Side-chain swaps in a minibinder against a Chryseobacterium YceI-like protein

The target was a lipid/polyisoprenoid-binding YceI-like domain-containing protein from Chryseobacterium: MKIFLFLLFPFFTFYAQTNNFPLKDKDFSRIILNEKLGFEGEILDGKIEVIFVEVIKDSRKTENYSVKGTYTVNGKTLTCSGKLTFNHVFNVKDQPDQMLVFGDFYLNGTQPDIDDGIFKGKFRIQTTKELNSVNKSSNTTFKGVFENFESGKKVDFWFANFYHSDISKVIFK

The starting design was a minibinder of 69 residues: SLADLLEGLRVFIDVETGESFLLDAYFTPNEEELSKVKEPVIVEVVDEDGNLVEFILRPMTEDDVEEVN

Co-folded model of the target and the binder:
């Protein structure tokens, strides 16, 4: 009777293991750092700007990257740090030099302030397979929910880098 | 789901060449209008020389991608 219970535990443990990101040998830090463009977006109905100043690939769990930076909302800049965890890669069938890379992230405010809080959500990287620099075909988008530490208020946000800044030129026919 | 991961991505297809690229080369000022596009539509993009280039714009779907394992 006890022997059957021990066999069930090993099977449950193996099933619960984390997935493997298929590009653990690649370094996405330069794409995420994005020194040239920064990140812009919306939080509730206001503008947000995010700048990463440090992006470090973890040496053991190489799908993880630690980040440090700042976010600016309504002219007020606060410091933050967090983690990106990569999980999925897709090839784009009609553009074989392109890939879409996905993950989860959080950015925790690190400065005691009434407006401080935590960003949690998902990120998406569209890029070529040349990861040494940002190019005109690459874009990274972060999307999720920000929770203010003091009030507990939750608001939606997104922010992205834009390699091409002239998006006003698209005309619907 | 994969559909959720692809949400907001658009495919632009050059009408003359049939070549395609994803939206992140060109964002529009009206993301709400783009999110309402369900069927292929023709749009014009002004290139860096001021010329109008025609594209078919549509949502990206699961049929456009293949997961890497």
């Amino acid at each position: 009777m006890k022997i059957f219970l021990f066999l069930l535990f090993p099977f449950f443990t193996f099933y619960a293991q984390t997935n493997n990101f298929p590009l653990k040998d690649k370094d996405f830090s330069r794409i995420i750092l994005n020194e040239k463009l920064g990140f812009e977006g919306e939080i509730l109905d206001g503008k947000i700007e995010v700048i990463f100043v440090e992006v470090i690939k973890d040496s053991r769990k190489t799908e993880n990257y630690s980040v440090k930076g700042t976010y600016t909302v309504n002219g007020k800049t606060l410091t933050c740090s967090g983690k990106l965890t990569f999980n999925h890669v897709f090839n784009v069938k009609d553009q074989p030099d392109q890939m879409l890379v996905f993950g989860d992230f959080y950015l925790n405010g690190t400065q005691p302030d009434i407006d401080d809080g935590i960003f949690k959500g998902k990120f998406r990287i569209q890029t070529t397979k040349e990861l040494n620099s940002v190019n005109k075909s690459s874009n990274t988008t972060f999307k999720g929910v920000f929770e203010n530490f003091e009030s507990g208020k939750k608001v939606d946000f997104w922010f992205a880098n834009f390699y091409h800044s002239d998006i006003s030129k698209v005309i619907f026919k | 789901s994969l559909a959720d991961l692809l949400e907001g991505l658009r495919v632009f297809i050059d009408v003359e060449t049939g070549e395609s690229f994803l939206l992140d080369a060109y964002f529009t000022p009206n993301e709400e209008e783009l999110s309402k596009v369900k069927e292929p539509v023709i749009v014009e993009v002004v290139d860096e020389d001021g010329n109008l280039v025609e594209f078919i714009l549509r949502p990206m779907t699961e049929d456009d991608v293949e997961e890497v394992n």

The starting model placed the binder against two stretches of target strand. Binder residues 64–68 ran alongside the target's V89–K93, while the binder's third strand paired with the target's C-terminal I171 and K173. Between these, the binder met target residues L100, F102, R124 and Q126. All structures and outcomes here were computed, so any effect on binding, however plausible, remains a prediction.

1. The first candidate combined F27N and V46L and scored above the starting design. In a binder loop, F27 had rested on the target's F162, whereas N27 lay against N139 and hydrogen-bonded to N161, including its backbone. On the third strand, L46 replaced side-chain contact with the target's K169 by a backbone hydrogen bond. Either new attachment could have helped, and both swaps entered the working design.

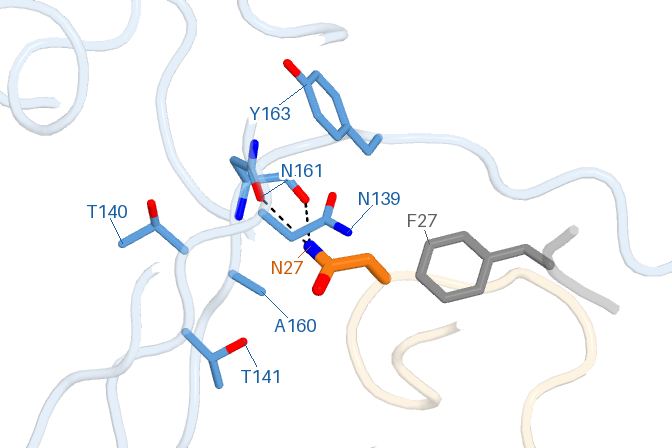
F27N near target N139, N161 and Y163, with the earlier binder overlaid on the new pose; the old side chain is gray, the new one orange and the target's residues blue. Dashes in these pictures mark polar contacts in a single prediction; the discussion ignores those that don't recur across predictions.

2. With V37E and V68A, the candidate fell far below the working design and was discarded. No reliable pose emerged. V68 had nestled against the target's P22 and V89 while pairing with the V89 backbone, and V37 had grazed F172. Alanine offers less nonpolar surface and favors strands less than valine, while glutamate would bring charge near an aromatic ring, so either swap might have been responsible.

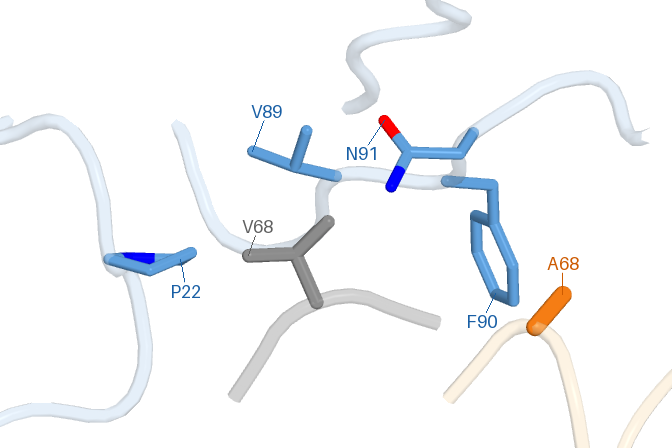
V68A overlaid on the earlier pose, beside target P22, V89 and F90.

3. L22T with L46E scored far below the working design, and neither was kept. The binder shifted: T22 hydrogen-bonded to the target's Q126 and reached N139 and F162, but E46 lost its backbone pairing with K169 and formed no salt bridge in return. Binder L5 and E7 also lost hydrogen bonds to the target's R124, although L9 gained one. The new polar contacts apparently did not compensate.

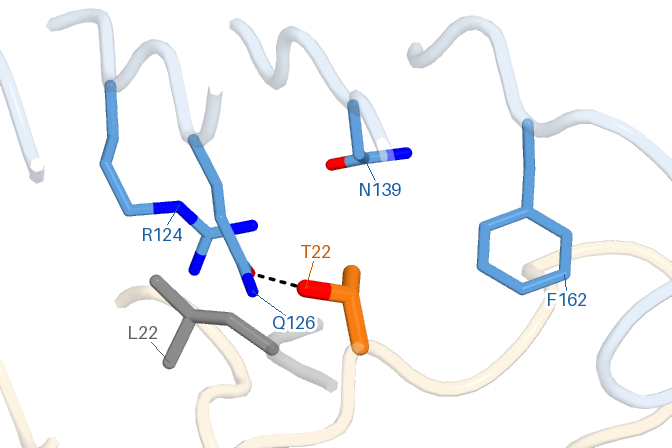
L22T near target Q126, N139 and F162, with the earlier binder overlaid on the new pose.

4. The swaps L46D and V65Q left the candidate far below the working design, and were dropped. The complex could not be modelled with confidence. L46 had paired with the target's K169, and V65 had lain against F90. Aspartate is a poor strand former, and glutamine is a more polar partner than valine for a phenyl ring. This second setback with an acid at position 46 suggested a preference for nonpolar residues, though each acid came with another swap.

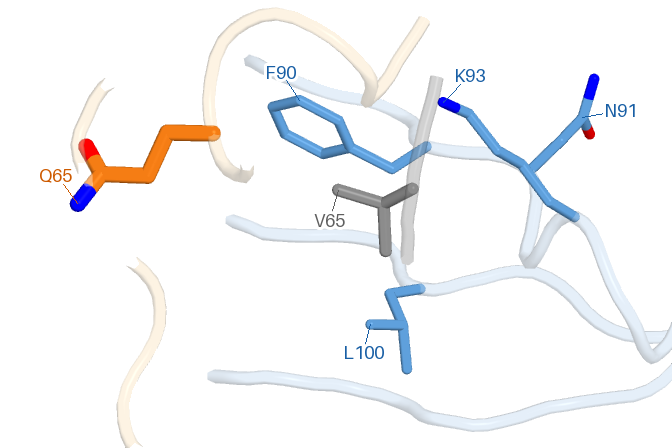
V65Q overlaid on the earlier pose, near target F90, N91 and L100.

5. Y26T and N27Q together scored about level with the working design, which stayed as it was. Y26 had touched the target's T141, K143 and W158 and hydrogen-bonded to K143; the smaller T26 retained only W158. Q27 kept the bond to the N161 backbone and added contact with Y163. Gains elsewhere, including binder F21 against the target's I167, may have offset the missing ring.

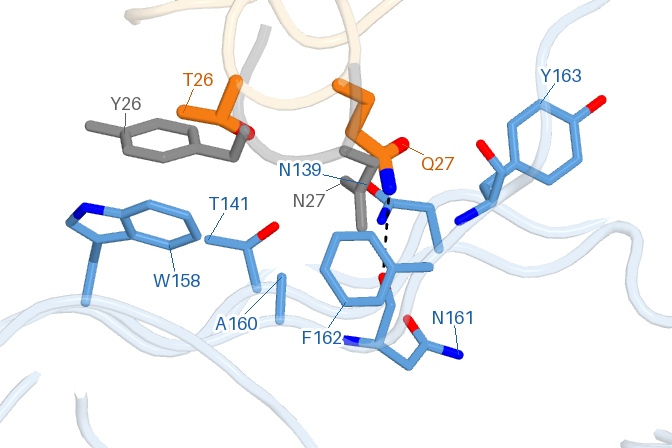
Y26T and N27Q near target T141, W158, N161 and Y163.

6. A candidate carrying V45W and E67F scored much the same as the working design and was not adopted. W45 settled against the target's K169 and V170, which valine had only brushed. F67 lay on the target's H88 and F90, giving up the hydrogen bond that glutamate had made to H88. Both rings were accommodated, but their added surface brought no net predicted benefit.

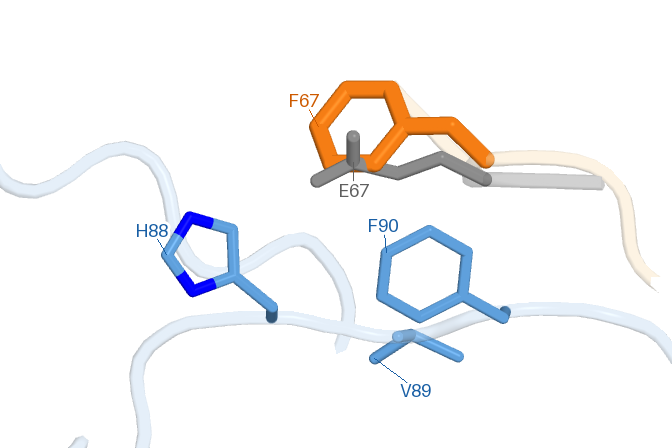
E67F beside target H88, V89 and F90.

7. L9F and D64N left the score essentially unchanged, so neither was carried forward. F9 kept leucine's contacts with the target's L100 and R124 and extended to F102. N64 preserved the backbone pairing with K93 while removing a negative charge close to the target's D94. Both changes looked chemically favorable, but the loss of binder M60's contact with target V92 may have counted against them.

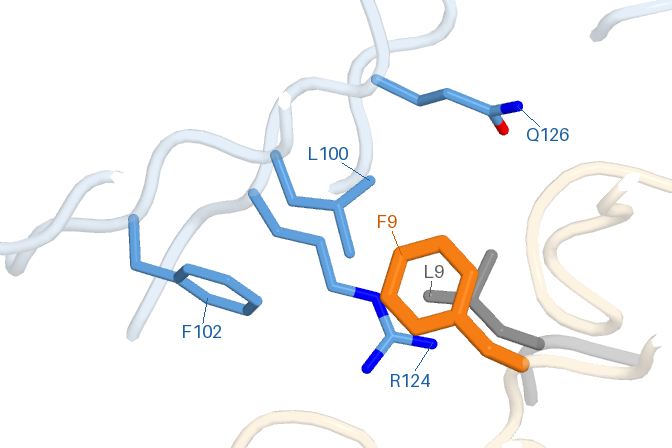
L9F among target L100, F102, R124 and Q126.

8. Pairing L6V with E54M gave a candidate that scored below the working design and was set aside. L6, in the first helix, had made a backbone hydrogen bond to the target's R124, which V6 scarcely reached; valine's branching is also less suited to a helix. On the fourth strand, E54 had formed a salt bridge with the target's K173, whereas neutral M54 found no lasting partner. Either loss could explain the decline.

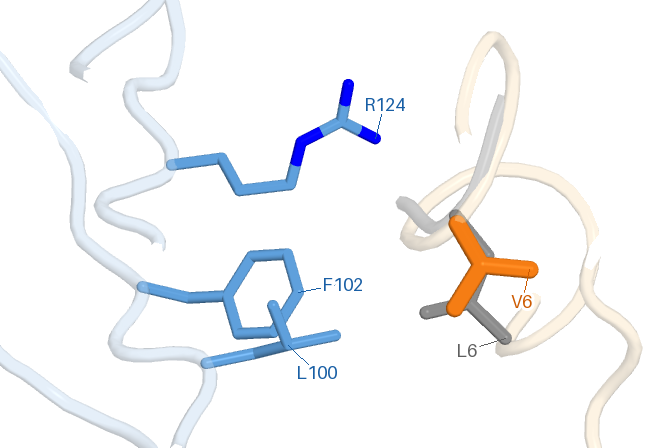
L6V near target L100, F102 and R124.

9. The candidate with L22I and L23R scored above the working design and replaced it. On the second strand, I22 kept contact with the target's Q126, added a backbone hydrogen bond to it and reached V92. L23 had hardly engaged the target, but R23 formed a salt bridge with D166 and lay against I167. Arginine plausibly suited this spot because its long stem can cover a nonpolar neighbor while its tip meets an acid, though its share of the gain was not isolated.

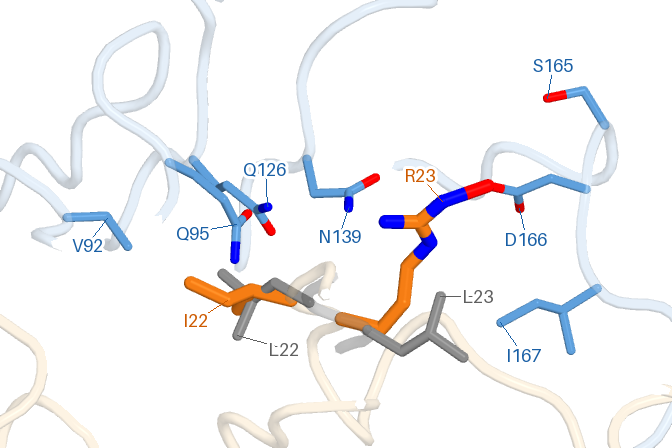
L22I and L23R near target V92, Q126, D166 and I167.

10. D24K and V43I scored far below the working design and were both rejected. D24 had made a salt bridge with the target's R124 and a hydrogen bond to T141. K24 lost both and put a positive charge in that neighborhood. Since I43 touched the target's V170 and F172 just as valine had, the charge reversal was the likelier cause.

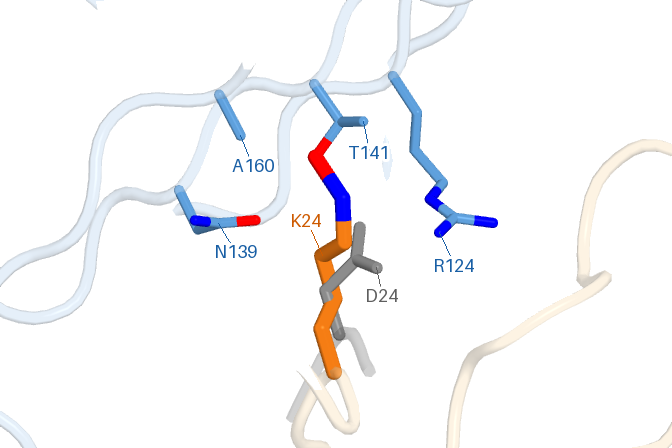
D24K near target R124, N139 and T141.

11. After M60F and E66N, the score dropped far below that of the working design, which was retained. The candidate had no dependable pose. Flexible M60 had fitted against the target's V92 and L100, where a rigid ring might not fit. E66 had paired with N91 through its backbone, which asparagine could do in principle, although it is less inclined to form strands.

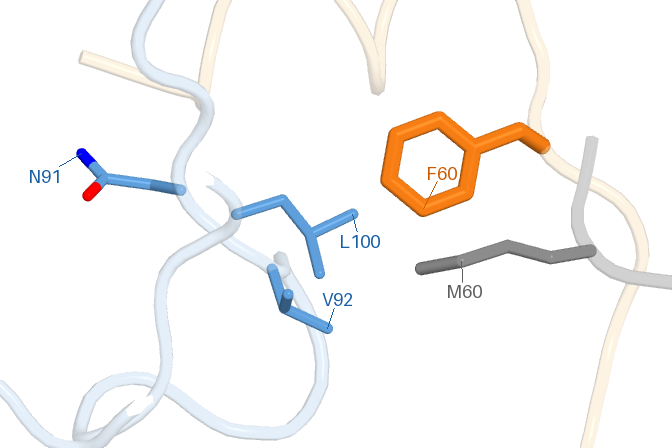
M60F overlaid on the earlier pose, beside target N91, V92 and L100.

12. N27D and L34I lifted the candidate above the working design, and both were carried forward. D27 exchanged a hydrogen bond to the target's N161 backbone for one to H164, a suitable donor for a carboxylate, and also lay against F162. Binder D24 and Y26 now touched F162 too. In the second helix, I34 added the target's V170 to its contact with F172. These gains seemed to outweigh losses that included binder E7's salt bridge with target K143.

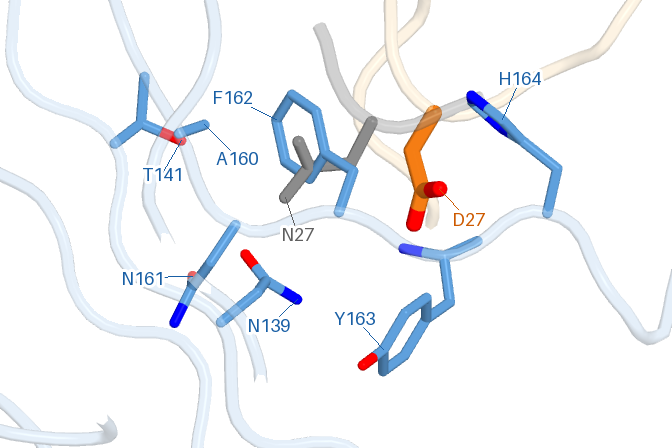
N27D near target N161, F162, Y163 and H164.

13. Combining M60F with V65E scored far below the working design, and the pair was discarded. No trustworthy placement of the binder was found. M60 had covered the target's V92 and L100, and V65 had covered F90, an unpromising neighbor for glutamate. Both candidates with F60, and both with a polar residue at 65, had now fared badly, which implicated this nonpolar patch without proving either swap harmful alone.

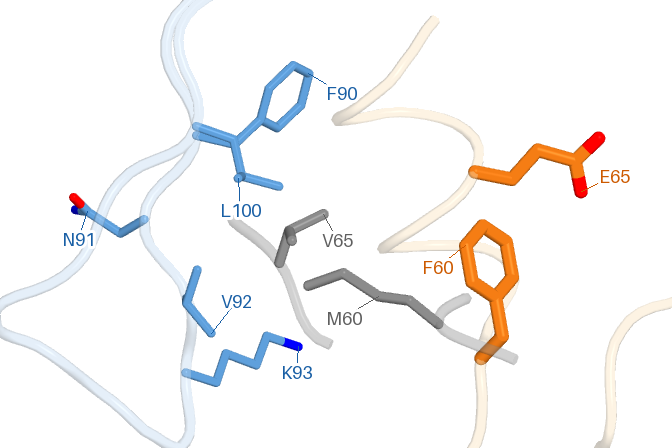
M60F and V65E overlaid on the earlier pose, near target F90, V92 and L100.

14. F21V with D63V came in below the working design and was not kept. F21 had rested on the target's I167, which the shorter V21 only skimmed. V63 retained the hydrogen bond to the target's K93, as expected for a bond made by the backbone. The lost ring contact offered the more direct explanation, although valine may also have suited the loop at 63 less well than aspartate.

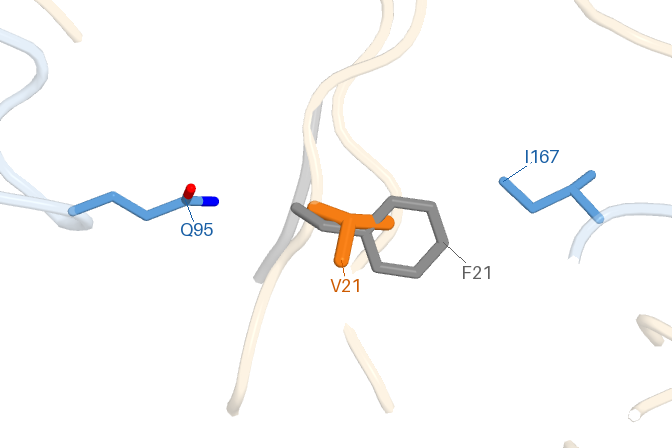
F21V near target Q95 and I167.

15. I42Y and E67M scored on a par with the working design, leaving it unchanged. Y42 paired with the backbone of the target's K173, which I42 had barely contacted in this design. M67 stayed against the target's F90 but lost the hydrogen bond to H88. As with F67 earlier, that bond appeared dispensable, at least alongside the accompanying swap.

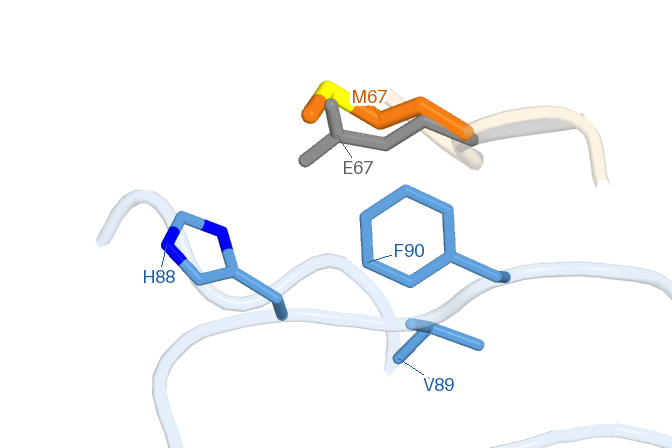
E67M beside target H88, V89 and F90.

The best design was candidate 12, which carried L22I, L23R, F27D, L34I and V46L. It scored far above the start and had a confidently predicted interface: SLADLLEGLRVFIDVETGESFIRDAYDTPNEEEISKVKEPVIVEVLDEDGNLVEFILRPMTEDDVEEVN

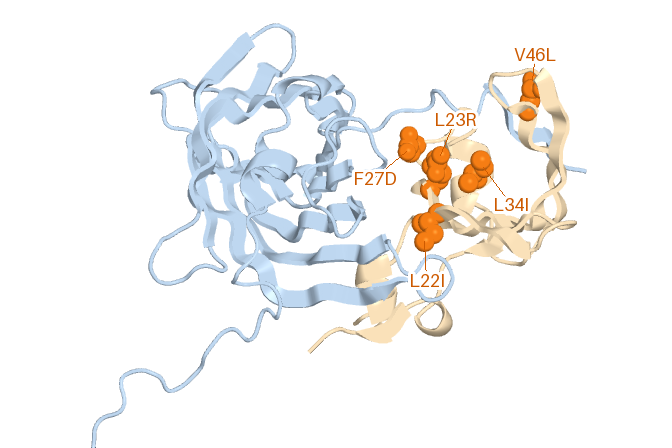
The final complex, with the target pale blue, the binder pale orange and the side chains that differ from the start shown as orange spheres.

The predictions favored a binder that pairs its backbone with both target stretches, using positions 64, 66 and 68 along V89–K93 and positions 44 and 46 along S168–I171. Nonpolar side chains accompanied that pairing: binder M60 on target V92 and L100, V65 on F90, V68 on P22 and V89, and I34 and V43 on V170 and F172. Leucine suited position 46, isoleucine position 22, and a ring position 21, against the target's I167.

The favored polar contacts joined binder R23 to target D166, D24 to R124, E54 to K173, and D27 to H164. Position 67 tolerated varied side chains, and larger rings at 9, 42 and 45 gave no evident gain. Because swaps always came in pairs, individual preferences remain inferences. The predictions argued most strongly against acids at 46, polar residues at 65, phenylalanine at 60 and a positive charge at 24, and less certainly against shrinking V68 or F21.